# Reshaping a minibinder against an archaeal farnesyl diphosphate synthase

A protein surface that mixes charged and nonpolar groups asks two things of a binder: cover the nonpolar patches, and give the charges partners to replace the water they lose. Our target, an archaeal (2E,6E)-farnesyl diphosphate synthase, poses this problem at a mostly helical site where arginines and lysines lie near aliphatic and aromatic side chains.

Target sequence: MNAESILEEHIDIIDREIKKVFESRDFPRELYDMMKYHLGWVDENLEPVERYKGKRFRPTMCLLAYHSLAGVYNKALPAAASIELIHNFSLIHDDIEDRDETRRGKPTVWKHFGVEHAINAGDGMHVLANLAALRLQEVDVADAKIIDVLKILSNTVMKLCEGQYLDMGFENKMDVDIDLYLNMVYRKTAALIEASFWIGAMLATDNKVKIRHFRSFGRNIGIAFQIVDDIIGIWSSKTGKPRASDIRNKKKTLPVIYAISKASREDRAFIQKIYSKKELLSDKEVEKVLALLEKVKAREFSIETARKYEISALQEFDSLGIKNPSLEKIISLSKFLITRSY

Starting minibinder, 94 residues: RSGSNVAELRELLREFRERRRFFPDINARFFGLSSRLFNLRLDFDEAEEIAEEILESFGEDEDEEELEEQMEELQAEMEALLEAFDELEAEAEQ

Computed backbone of the complex, before any changes:
């Protein structure tokens, strides 16, 4: 079964669960409509759309992790919904912080409704994520496990904040190394993917070693996923963004960090000079940075690094000694995310 | 048997702490190993966390037979992580 079919199988059940935290919440209607607009359920005129076209891969991974150990889905649904709400609330706030005007081909919440409303909508969605996780009580999950889920989710949200802080700070930091980059990537991106697998497993079993294997799988896939995204942001022309948009915006991602470490003193001084200015890079400056990346084989290093994280993840599942269709679906989805042509 | 597994796990925790002391030096000296060391550091953190949870649960009203199985599984994994560190350190010295 291909990755898109796996995701499509789960979208309706996930969205049905998310919608439960909106039930009986209709005043003031516009606040909830802003959240629904971001989630893809209403359009720019706040009219219902036929169907959300998003992927919902984080909650899908949570459900698959649970199913691989328990053989059913039902007890993981409230946690999967919470994970998706956390993901989306962070996107509402990140779009403000990054000054992103479009997302999924439409104006962002702050661009369409204003910054103040977007801040409040993101705050509200964060609270709804907590309320979604509390619905674990309605599916007979023990209170001790619900507390553990809330601790994992809360610490994950803190990691998201830490990662966003680090990422924003990189613009003004001249000495970003691979360790600091990985600390940022883990917190900003991998931590929620890690939590998706971790929570799915812990809801299904009390075996701490098996839970760790799922947790570590998610961490490794999450890091690999973000490294691939960084490669795409430089070398792909198929994202709907101009080629090398991350270079033009002076983003310090793995290929650039590696290239700076390998550069001659002269080339390093050049990159640091142009990255310190306020303006976006000119076309000539972009081409010079791309030439340096090619000279030191930064793309190849980045691809190899992502593959090492993928291999580390697969080794965690080999250690489980379990074979079933849900693990095969997890592996298929993970390979889709990491081997994207963009 | 259970005293042996508890003693083994505590010794592995000590071995983890000793190796962790070298992480900053290796990271600073060997740029090409930073990613592997980062990942290994997180693996160490997770294994230590679980080991401490199991040790705190042992002797309580928990199912000791199930905890013994987990201890044996964790011992094997912690030994593999120590080997992974030793291999990384040996590569760094070349």
């Amino acid at each position: 079964m291909n990755a898109e079919s796996i995701l499509e199988e789960h979208i309706d059940i996930i969205d049905r669960e998310i919608k439960k935290v909106f039930e009986s919440r209709d005043f003031p209607r516009e606040l909830y409509d802003m959240m629904k607009y971001h989630l893809g359920w209403v359009d720019e005129n706040l009219e219902p759309v036929e169907r959300y076209k998003g992927k919902r891969f984080r909650p899908t991974m949570c459900l698959l992790a649970y199913h691989s150990l328990a053989g059913v889905y039902n007890k993981a649904l409230p946690a999967a919904a919470s994970i998706e709400l956390i993901h989306n609330f962070s996107l509402i706030h990140d779009d403000i912080e990054d000054r992103d005007e479009t997302r999924r081909g439409k104006p962002t919440v702050w661009k369409h409704f204003g910054v103040e409303h977007a801040i409040n909508a993101g705050d509200g969605m964060h609270v709804l994520a907590n309320l979604a996780a509390l619905r674990l009580q309605e599916v007979d999950v023990a209170d001790a496990k619900i507390i553990d889920v809330l601790k994992i989710l809360s610490n994950t949200v803190m990691k998201l904040c830490e990662g966003q802080y680090l990422d924003m700070g990189f613009e003004n930091k001249m000495d970003v190394d691979i360790d600091l980059y990985l600390n940022m990537v883990y917190r900003k991106t991998a931590a929620l993917i890690e939590a998706s697998f971790w929570i799915g497993a812990m809801l299904a079993t009390d075996n701490k070693v098996k839970i760790r294997h799922f947790r570590s799988f998610g961490r490794n896939i999450g890091i690999a996923f973000q490294i691939v995204d960084d490669i795409i942001g430089i070398w792909s022309s198929k994202t709907g963004k101009p080629r090398a948009s991350d270079i033009r915006n002076k983003k310090k991602t793995l290929p650039v960090i590696y290239a700076i470490s390998k550069a001659s003193r002269e080339d390093r001084a050049f990159i640091q000079k142009i990255y310190s200015k306020k303006e976006l890079l000119s076309d000539k400056e972009v081409e010079k940075v791309l030439a340096l990346l090619e000279k030191v084989k930064a793309r190849e290093f980045s691809i190899e690094t992502a593959r090492k994280y993928e291999i580390s993840a697969l080794q965690e599942f080999d250690s489980l000694g379990i074979k079933n269709p849900s693990l095969e679906k997890i592996i298929s989805l993970s390979k889709f995310l990491i081997t994207r042509s963009y | 048997r259970s005293g042996s597994n508890v003693a083994e796990l505590r010794e592995l925790l000590r071995e983890f702490r000793e190796r962790r002391r070298f992480f900053p030096d290796i990271n600073a000296r060997f740029f090409g190993l930073s990613s592997r060391l980062f990942n290994l550091r997180l693996d160490f953190d997770e294994a230590e966390e679980i080991a401490e949870e199991i040790l705190e649960s042992f002797g309580e009203d928990e199912d000791e037979e199930e905890l013994e199985e987990q201890m044996e599984e964790l011992q094997a994994e912690m030994e593999a992580l120590l080997e992974a560190f030793d291999e990384l350190e040996a590569e760094a010295e070349q």

All structures and binding effects here come from computation, and none is a laboratory measurement. Each candidate makes one replacement in the incumbent, the best design so far, and is compared with it. The starting design is the first incumbent.

## L74Y

Leu74, in the binder's third helix, only grazes the target's Val209. With tyrosine here, the candidate is far less likely to bind, by the model. No reliable bound arrangement emerges, so there are no new contacts to read. One possibility is that the leucine supports the binder's own packing in a way that a large, rigid ring cannot.

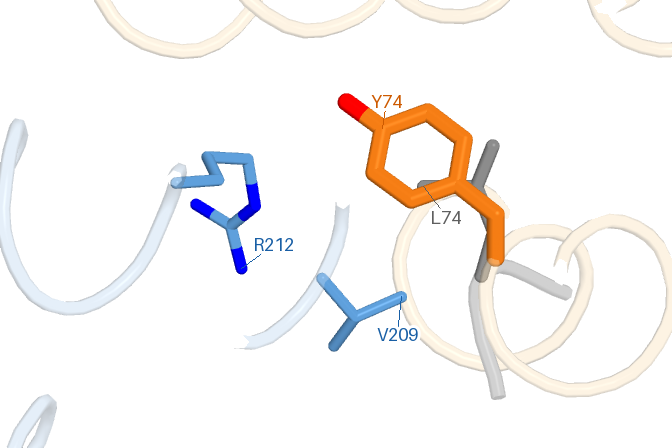
L74Y beside target Val209 and Arg212, with the old side chain in gray, the new one in orange and target residues in blue. Throughout, dashed lines are the polar contacts of just the one model drawn; the text goes by what most predictions agree on, which may be fewer bonds.

## L74T

The same binder leucine, with its marginal contact to target Val209, now becomes threonine. The result is a much poorer predicted binder.

Thr74 still brushes Val209, but the second helix changes its contacts. Binder Ser35 loses its hydrogen bonds to target Tyr309, and binder Asn39 trades its bond to Arg219 for one to Tyr309. Since both a larger and a smaller residue do badly, leucine's shape may help hold the helices in position.

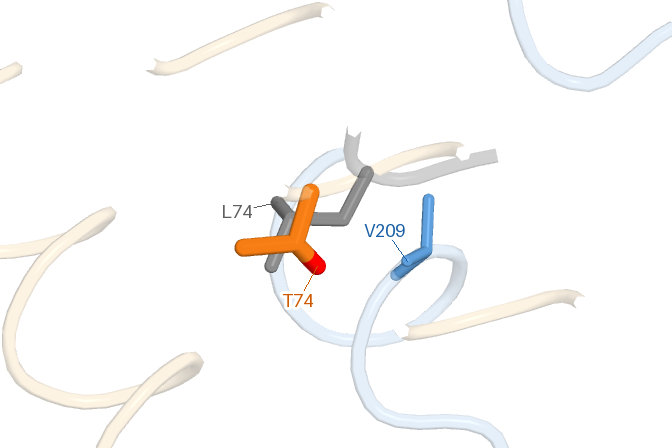
L74T and the target's Val209.

## F38I

Phe38, in the binder's second helix, rests against target Leu182, Asn183 and Tyr186. Replacing it with isoleucine is predicted to impair binding severely, and the model finds no convincing placement for the binder. Isoleucine is nonpolar too, but it is shorter and branches close to the backbone, so it probably cannot cover the surface that the flat ring does.

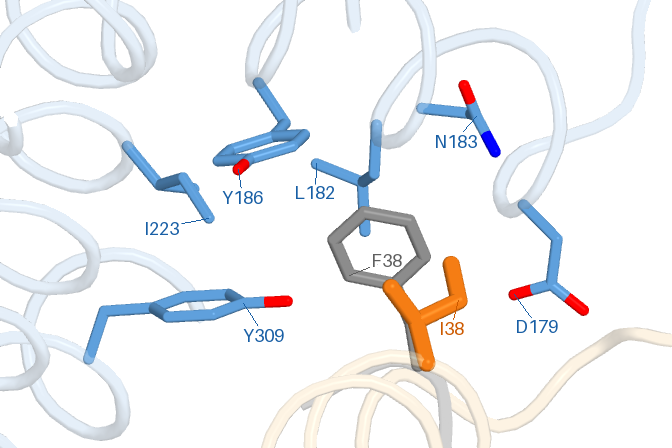
F38I among target residues including Leu182, Asn183 and Tyr186.

## E73Y

Glu73 in the binder's third helix lies against target Val209. The tyrosine candidate is inferior by the score.

Tyr73 keeps that contact and reaches target His213, both packing against it and hydrogen bonding to it. Elsewhere, binder Glu46 gains a hydrogen bond to Ser216 but loses its salt bridge to Arg215, while binder Glu62 pairs with Lys208. Accommodating the ring may disturb the surrounding interface by more than its new contacts repay.

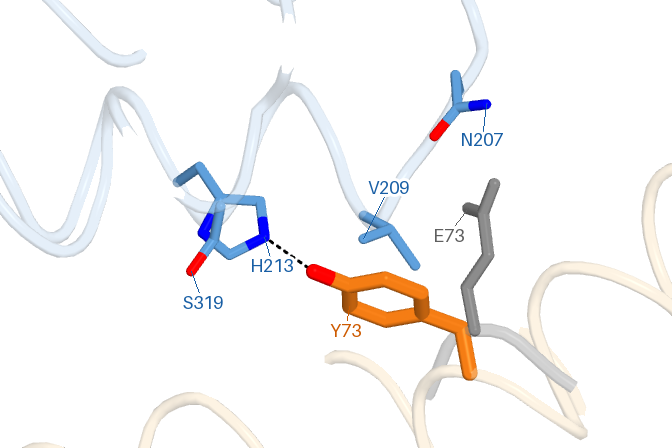
E73Y with target residues including Val209 and His213.

## E46D

Binder Glu46, in the second helix, forms salt bridges with target Arg212, Arg215 and Arg219, despite the like charge of target Glu194 nearby. Shortening it to aspartate makes binding less likely, by the model.

Asp46 still pairs with Arg215 and Arg219, but the bridge to Arg212 and the packing against Arg215 disappear. Binder Asn39 also loses its hydrogen bonds to Arg219 and Asn220. The charge is unchanged, which suggests that glutamate's extra methylene is needed to reach across the arginine cluster.

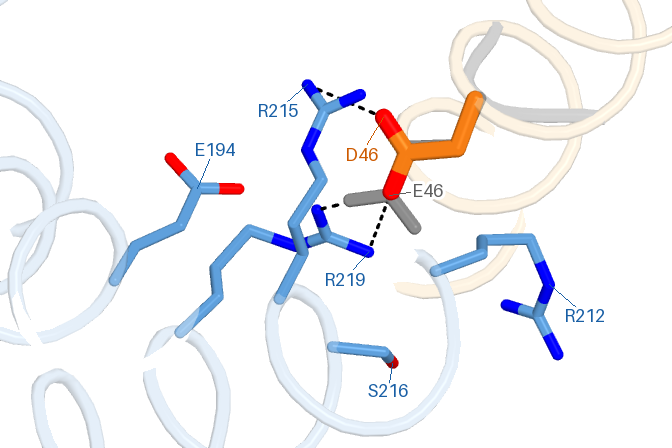
E46D amid target Glu194, Arg212, Arg215, Ser216 and Arg219.

## E77S

From the binder's third helix, Glu77 makes a salt bridge to target Arg212 and a hydrogen bond to His213. Serine in its place yields a poorer predicted binder. Ser77 hydrogen bonds to Arg212, but the charge pairing and the link to His213 are gone. A short, neutral hydroxyl appears to be an inadequate substitute for the carboxylate.

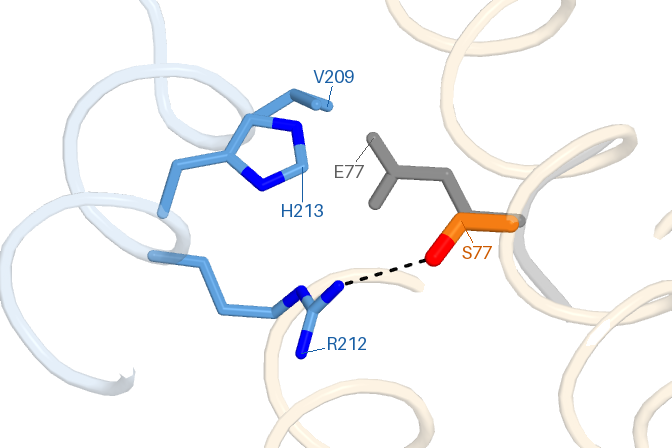
E77S near target Val209, Arg212 and His213.

## S57A

Ser57, in the binder's second helix, has no persistent contact with the target. Changing it to alanine leaves predicted binding essentially unchanged. Ala57 makes no lasting contact either, so the hydroxyl seems to contribute little. The incumbent keeps its serine.

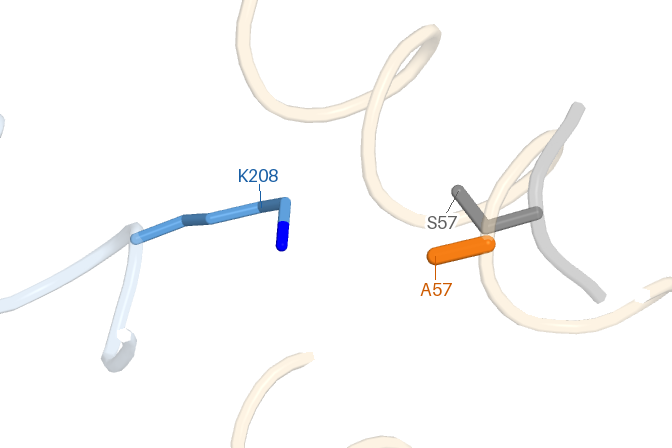
S57A and the target's Lys208.

## E46R

Binder Glu46, the partner of target Arg212, Arg215 and Arg219, is now replaced by arginine. This candidate is far inferior by the score and has no dependable modelled complex. The likely cause is electrostatic: the replacement removes the cluster's counter-charge and adds another positive group. Any attraction to target Glu194 appears insufficient to compensate.

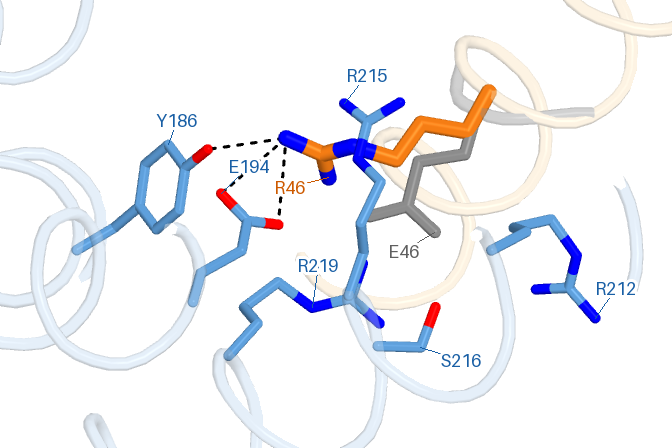
E46R with target residues including Glu194, Arg212, Arg215 and Arg219.

## S35Y

Ser35, in the binder's second helix, hydrogen bonds to target Tyr309 through both its side chain and its backbone. Tyrosine here is predicted to impair binding.

Tyr35 contacts target Ile178 and Lys308 and hydrogen bonds to the lysine, but it no longer engages Tyr309. The long ring may fit poorly in the space beside Tyr309, giving up the original bonds without an equivalent return.

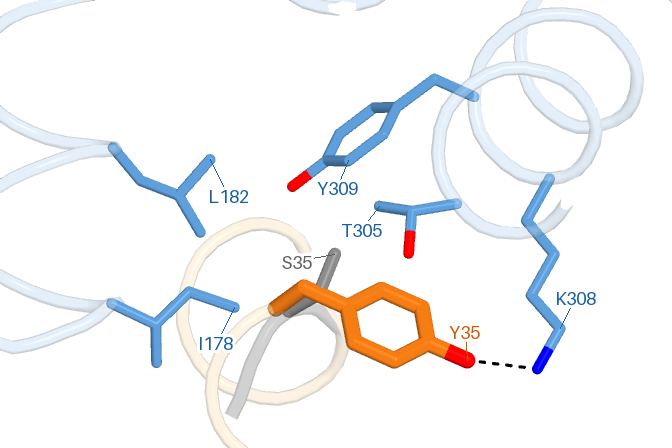
S35Y among target Ile178, Leu182, Thr305, Lys308 and Tyr309.

## E73P

Binder Glu73, which leans on target Val209, becomes proline. By the model, this candidate is less likely to bind.

Pro73 scarcely reaches Val209. New contacts appear elsewhere, including salt bridges from binder Asp43 to Arg212 and from binder Glu53 to Lys208, without rescuing the candidate. Proline lacks the amide hydrogen needed for helical hydrogen bonding, so it may distort the third helix.

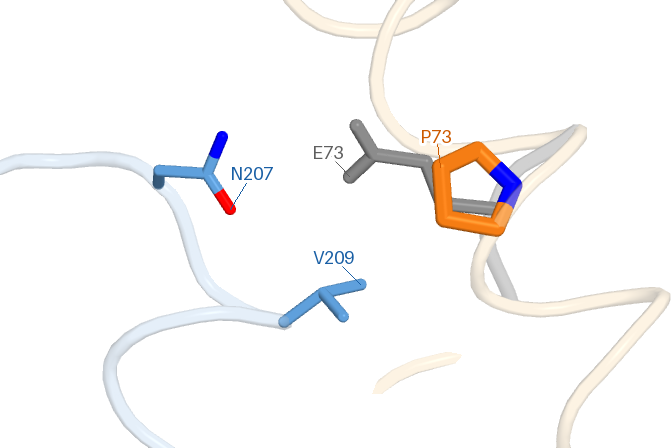
E73P beside target Asn207 and Val209.

## E73S

Serine is next to replace binder Glu73 against target Val209. The candidate is about level with the incumbent by the score, and it is not carried forward. Ser73 preserves the Val209 contact, which suggests that neither glutamate's charge nor its length is needed here.

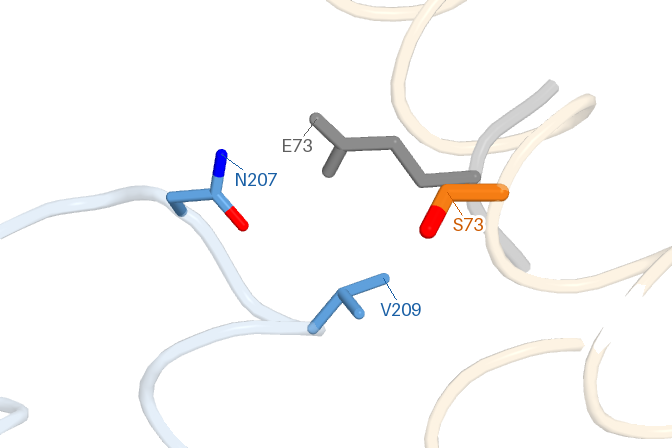
E73S beside target Asn207 and Val209.

## F31P

Phe31, in the binder's second helix, lies against target Ile178, Tyr258 and Ser261. Proline at this position gives a better predicted binder, and the candidate becomes the incumbent.

Pro31 makes only glancing contact with Ile178 and none with Tyr258 or Ser261, so the contacts do not explain the gain. The phenyl ring may have been awkwardly placed, or proline may favor a useful local backbone shape, but both ideas are conjecture.

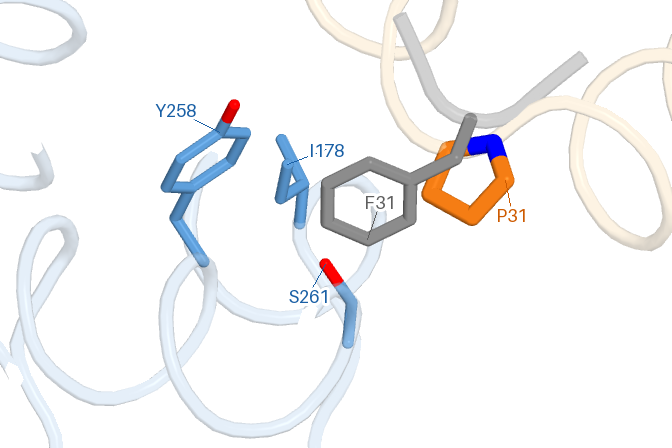
F31P near target Ile178, Tyr258 and Ser261.

## E77N

With Pro31 now in place, asparagine replaces binder Glu77, the partner of target Arg212 and His213. Predicted binding is greatly impaired.

Like serine, Asn77 keeps only a hydrogen bond to Arg212. Both replacements are shorter and neutral, so the position appears to need glutamate's charge, its reach or both. The contacts do not show why the penalty is larger this time.

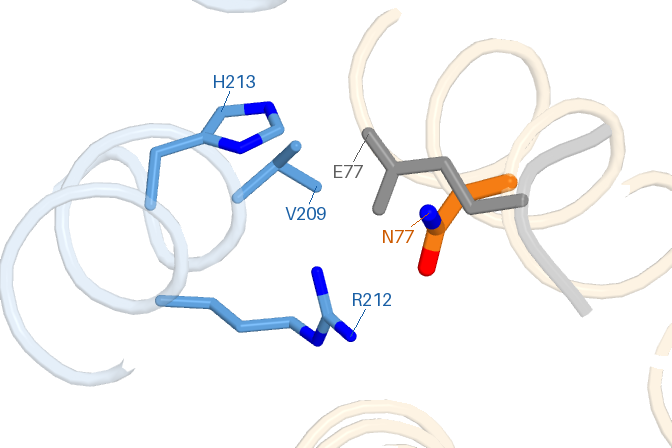
E77N near target Val209, Arg212 and His213.

## F38L

Leucine takes the place of binder Phe38, whose ring spans target Leu182, Asn183 and Tyr186. The candidate is markedly inferior by the score. Leu38 retains Leu182 but loses Asn183 and Tyr186. Taken with the isoleucine result, this suggests that the patch needs a broad aromatic face and that nonpolar character alone is insufficient.

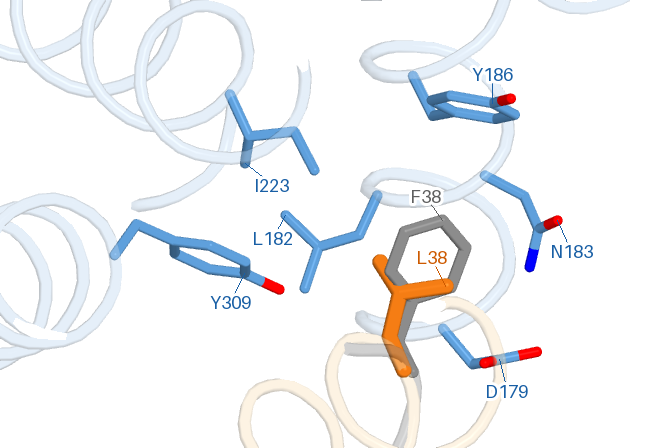
F38L among target residues including Leu182, Asn183 and Tyr186.

## Q70W

Gln70, in the binder's third helix, contacts target Asn207 and hydrogen bonds to the backbone of Lys208. Tryptophan here makes a poorer predicted binder.

Trp70 spreads over target Asp206, Asn207 and Lys208, and binder Glu53 gains a salt bridge to Lys208, but the backbone hydrogen bond is lost. This polar stretch probably suits a well-placed amide better than a large, mostly nonpolar ring.

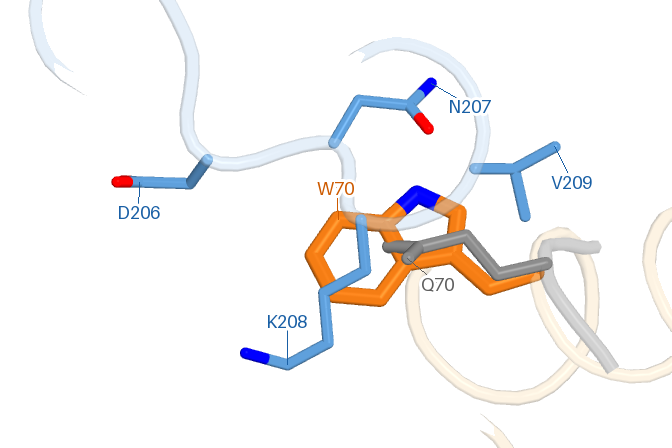
Q70W against target Asp206, Asn207, Lys208 and Val209.

## S35I

Binder Ser35, hydrogen bonded to target Tyr309, is changed to isoleucine. The replacement is predicted to improve binding, and this candidate, which also carries Pro31, becomes the incumbent.

Ile35 nestles among target Ile178, Leu182, Phe301 and Tyr309. Binder Asn39 takes over hydrogen bonding to Tyr309 while releasing Arg219 and Asn220. Binder Glu46 gains a bond to Ser216, and binder Ser34 loses contact with Ile178. The likely benefit is that a compact hydrocarbon fills a nonpolar pocket that serine underfills and tyrosine fits poorly, while the hydroxyl of Tyr309 still has a partner.

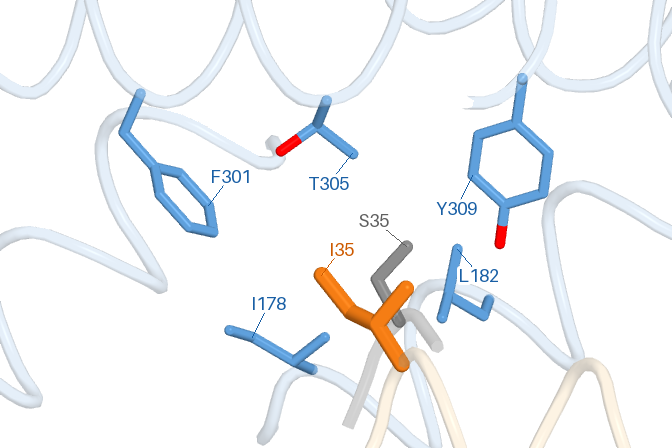
S35I among target Ile178, Leu182, Phe301, Thr305 and Tyr309.

## E73L

Leucine replaces binder Glu73 at its contact with target Val209. The model finds binding about as likely as before, and the incumbent stands. Leu73 also lies against Val209, so a more hydrophobic side chain seems to add little at this position.

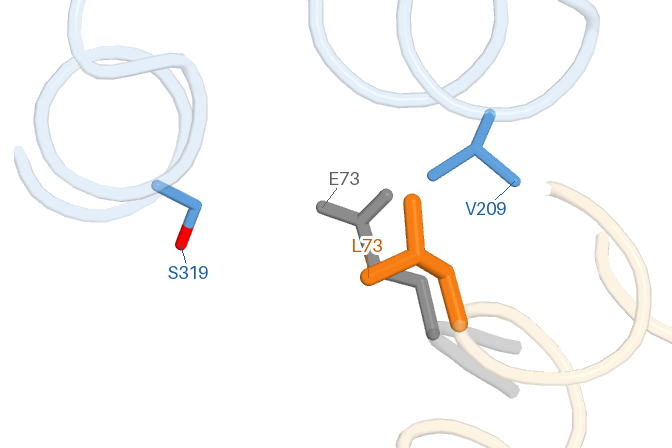
E73L with target Val209 and Ser319.

## The resulting design: F31P+S35I

The best design overall carries F31P+S35I. It is a much better predicted binder than the starting design, and its interface is modelled with confidence.

Final sequence: RSGSNVAELRELLREFRERRRFFPDINARFPGLSIRLFNLRLDFDEAEEIAEEILESFGEDEDEEELEEQMEELQAEMEALLEAFDELEAEAEQ

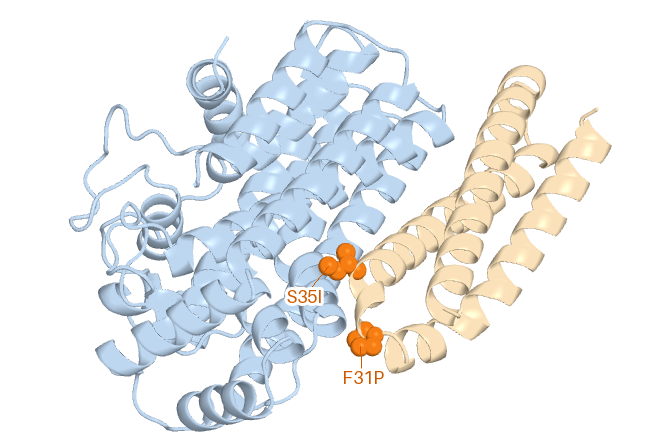
The whole final complex, with the target in pale blue, the binder in pale orange and the replaced side chains at positions 31 and 35 as orange spheres.

## What this target wants from a binder

On the nonpolar side of the site, the predictions favor a close match of shape. Binder position 35 does best with a compact hydrophobe, isoleucine, among target Ile178, Leu182, Phe301 and Tyr309, with binder Asn39 hydrogen bonding to that tyrosine. Position 38 needs phenylalanine's ring across target Leu182, Asn183 and Tyr186, where both aliphatic substitutes do much worse. Proline is preferred to phenylalanine at position 31, for reasons that remain unclear.

On the charged side, they favor long acidic side chains. Binder Glu46 serves target Arg212, Arg215 and Arg219, and binder Glu77 serves Arg212 and His213. Binder Asp43 and Glu49 add salt bridges, though their importance is untested. Glutamine at binder position 70 supplies a hydrogen bond to the target's backbone, and leucine is worth keeping at 74 despite its slight contact. Position 73 tolerates glutamate, serine or leucine, and position 57 serine or alanine.

The predictions argue against shortening the glutamates at 46 and 77, placing a positive charge among the target's arginines, or putting proline at 73. They also disfavor the bulky rings tried at 35, 70, 73 and 74, even where those rings reach additional target residues.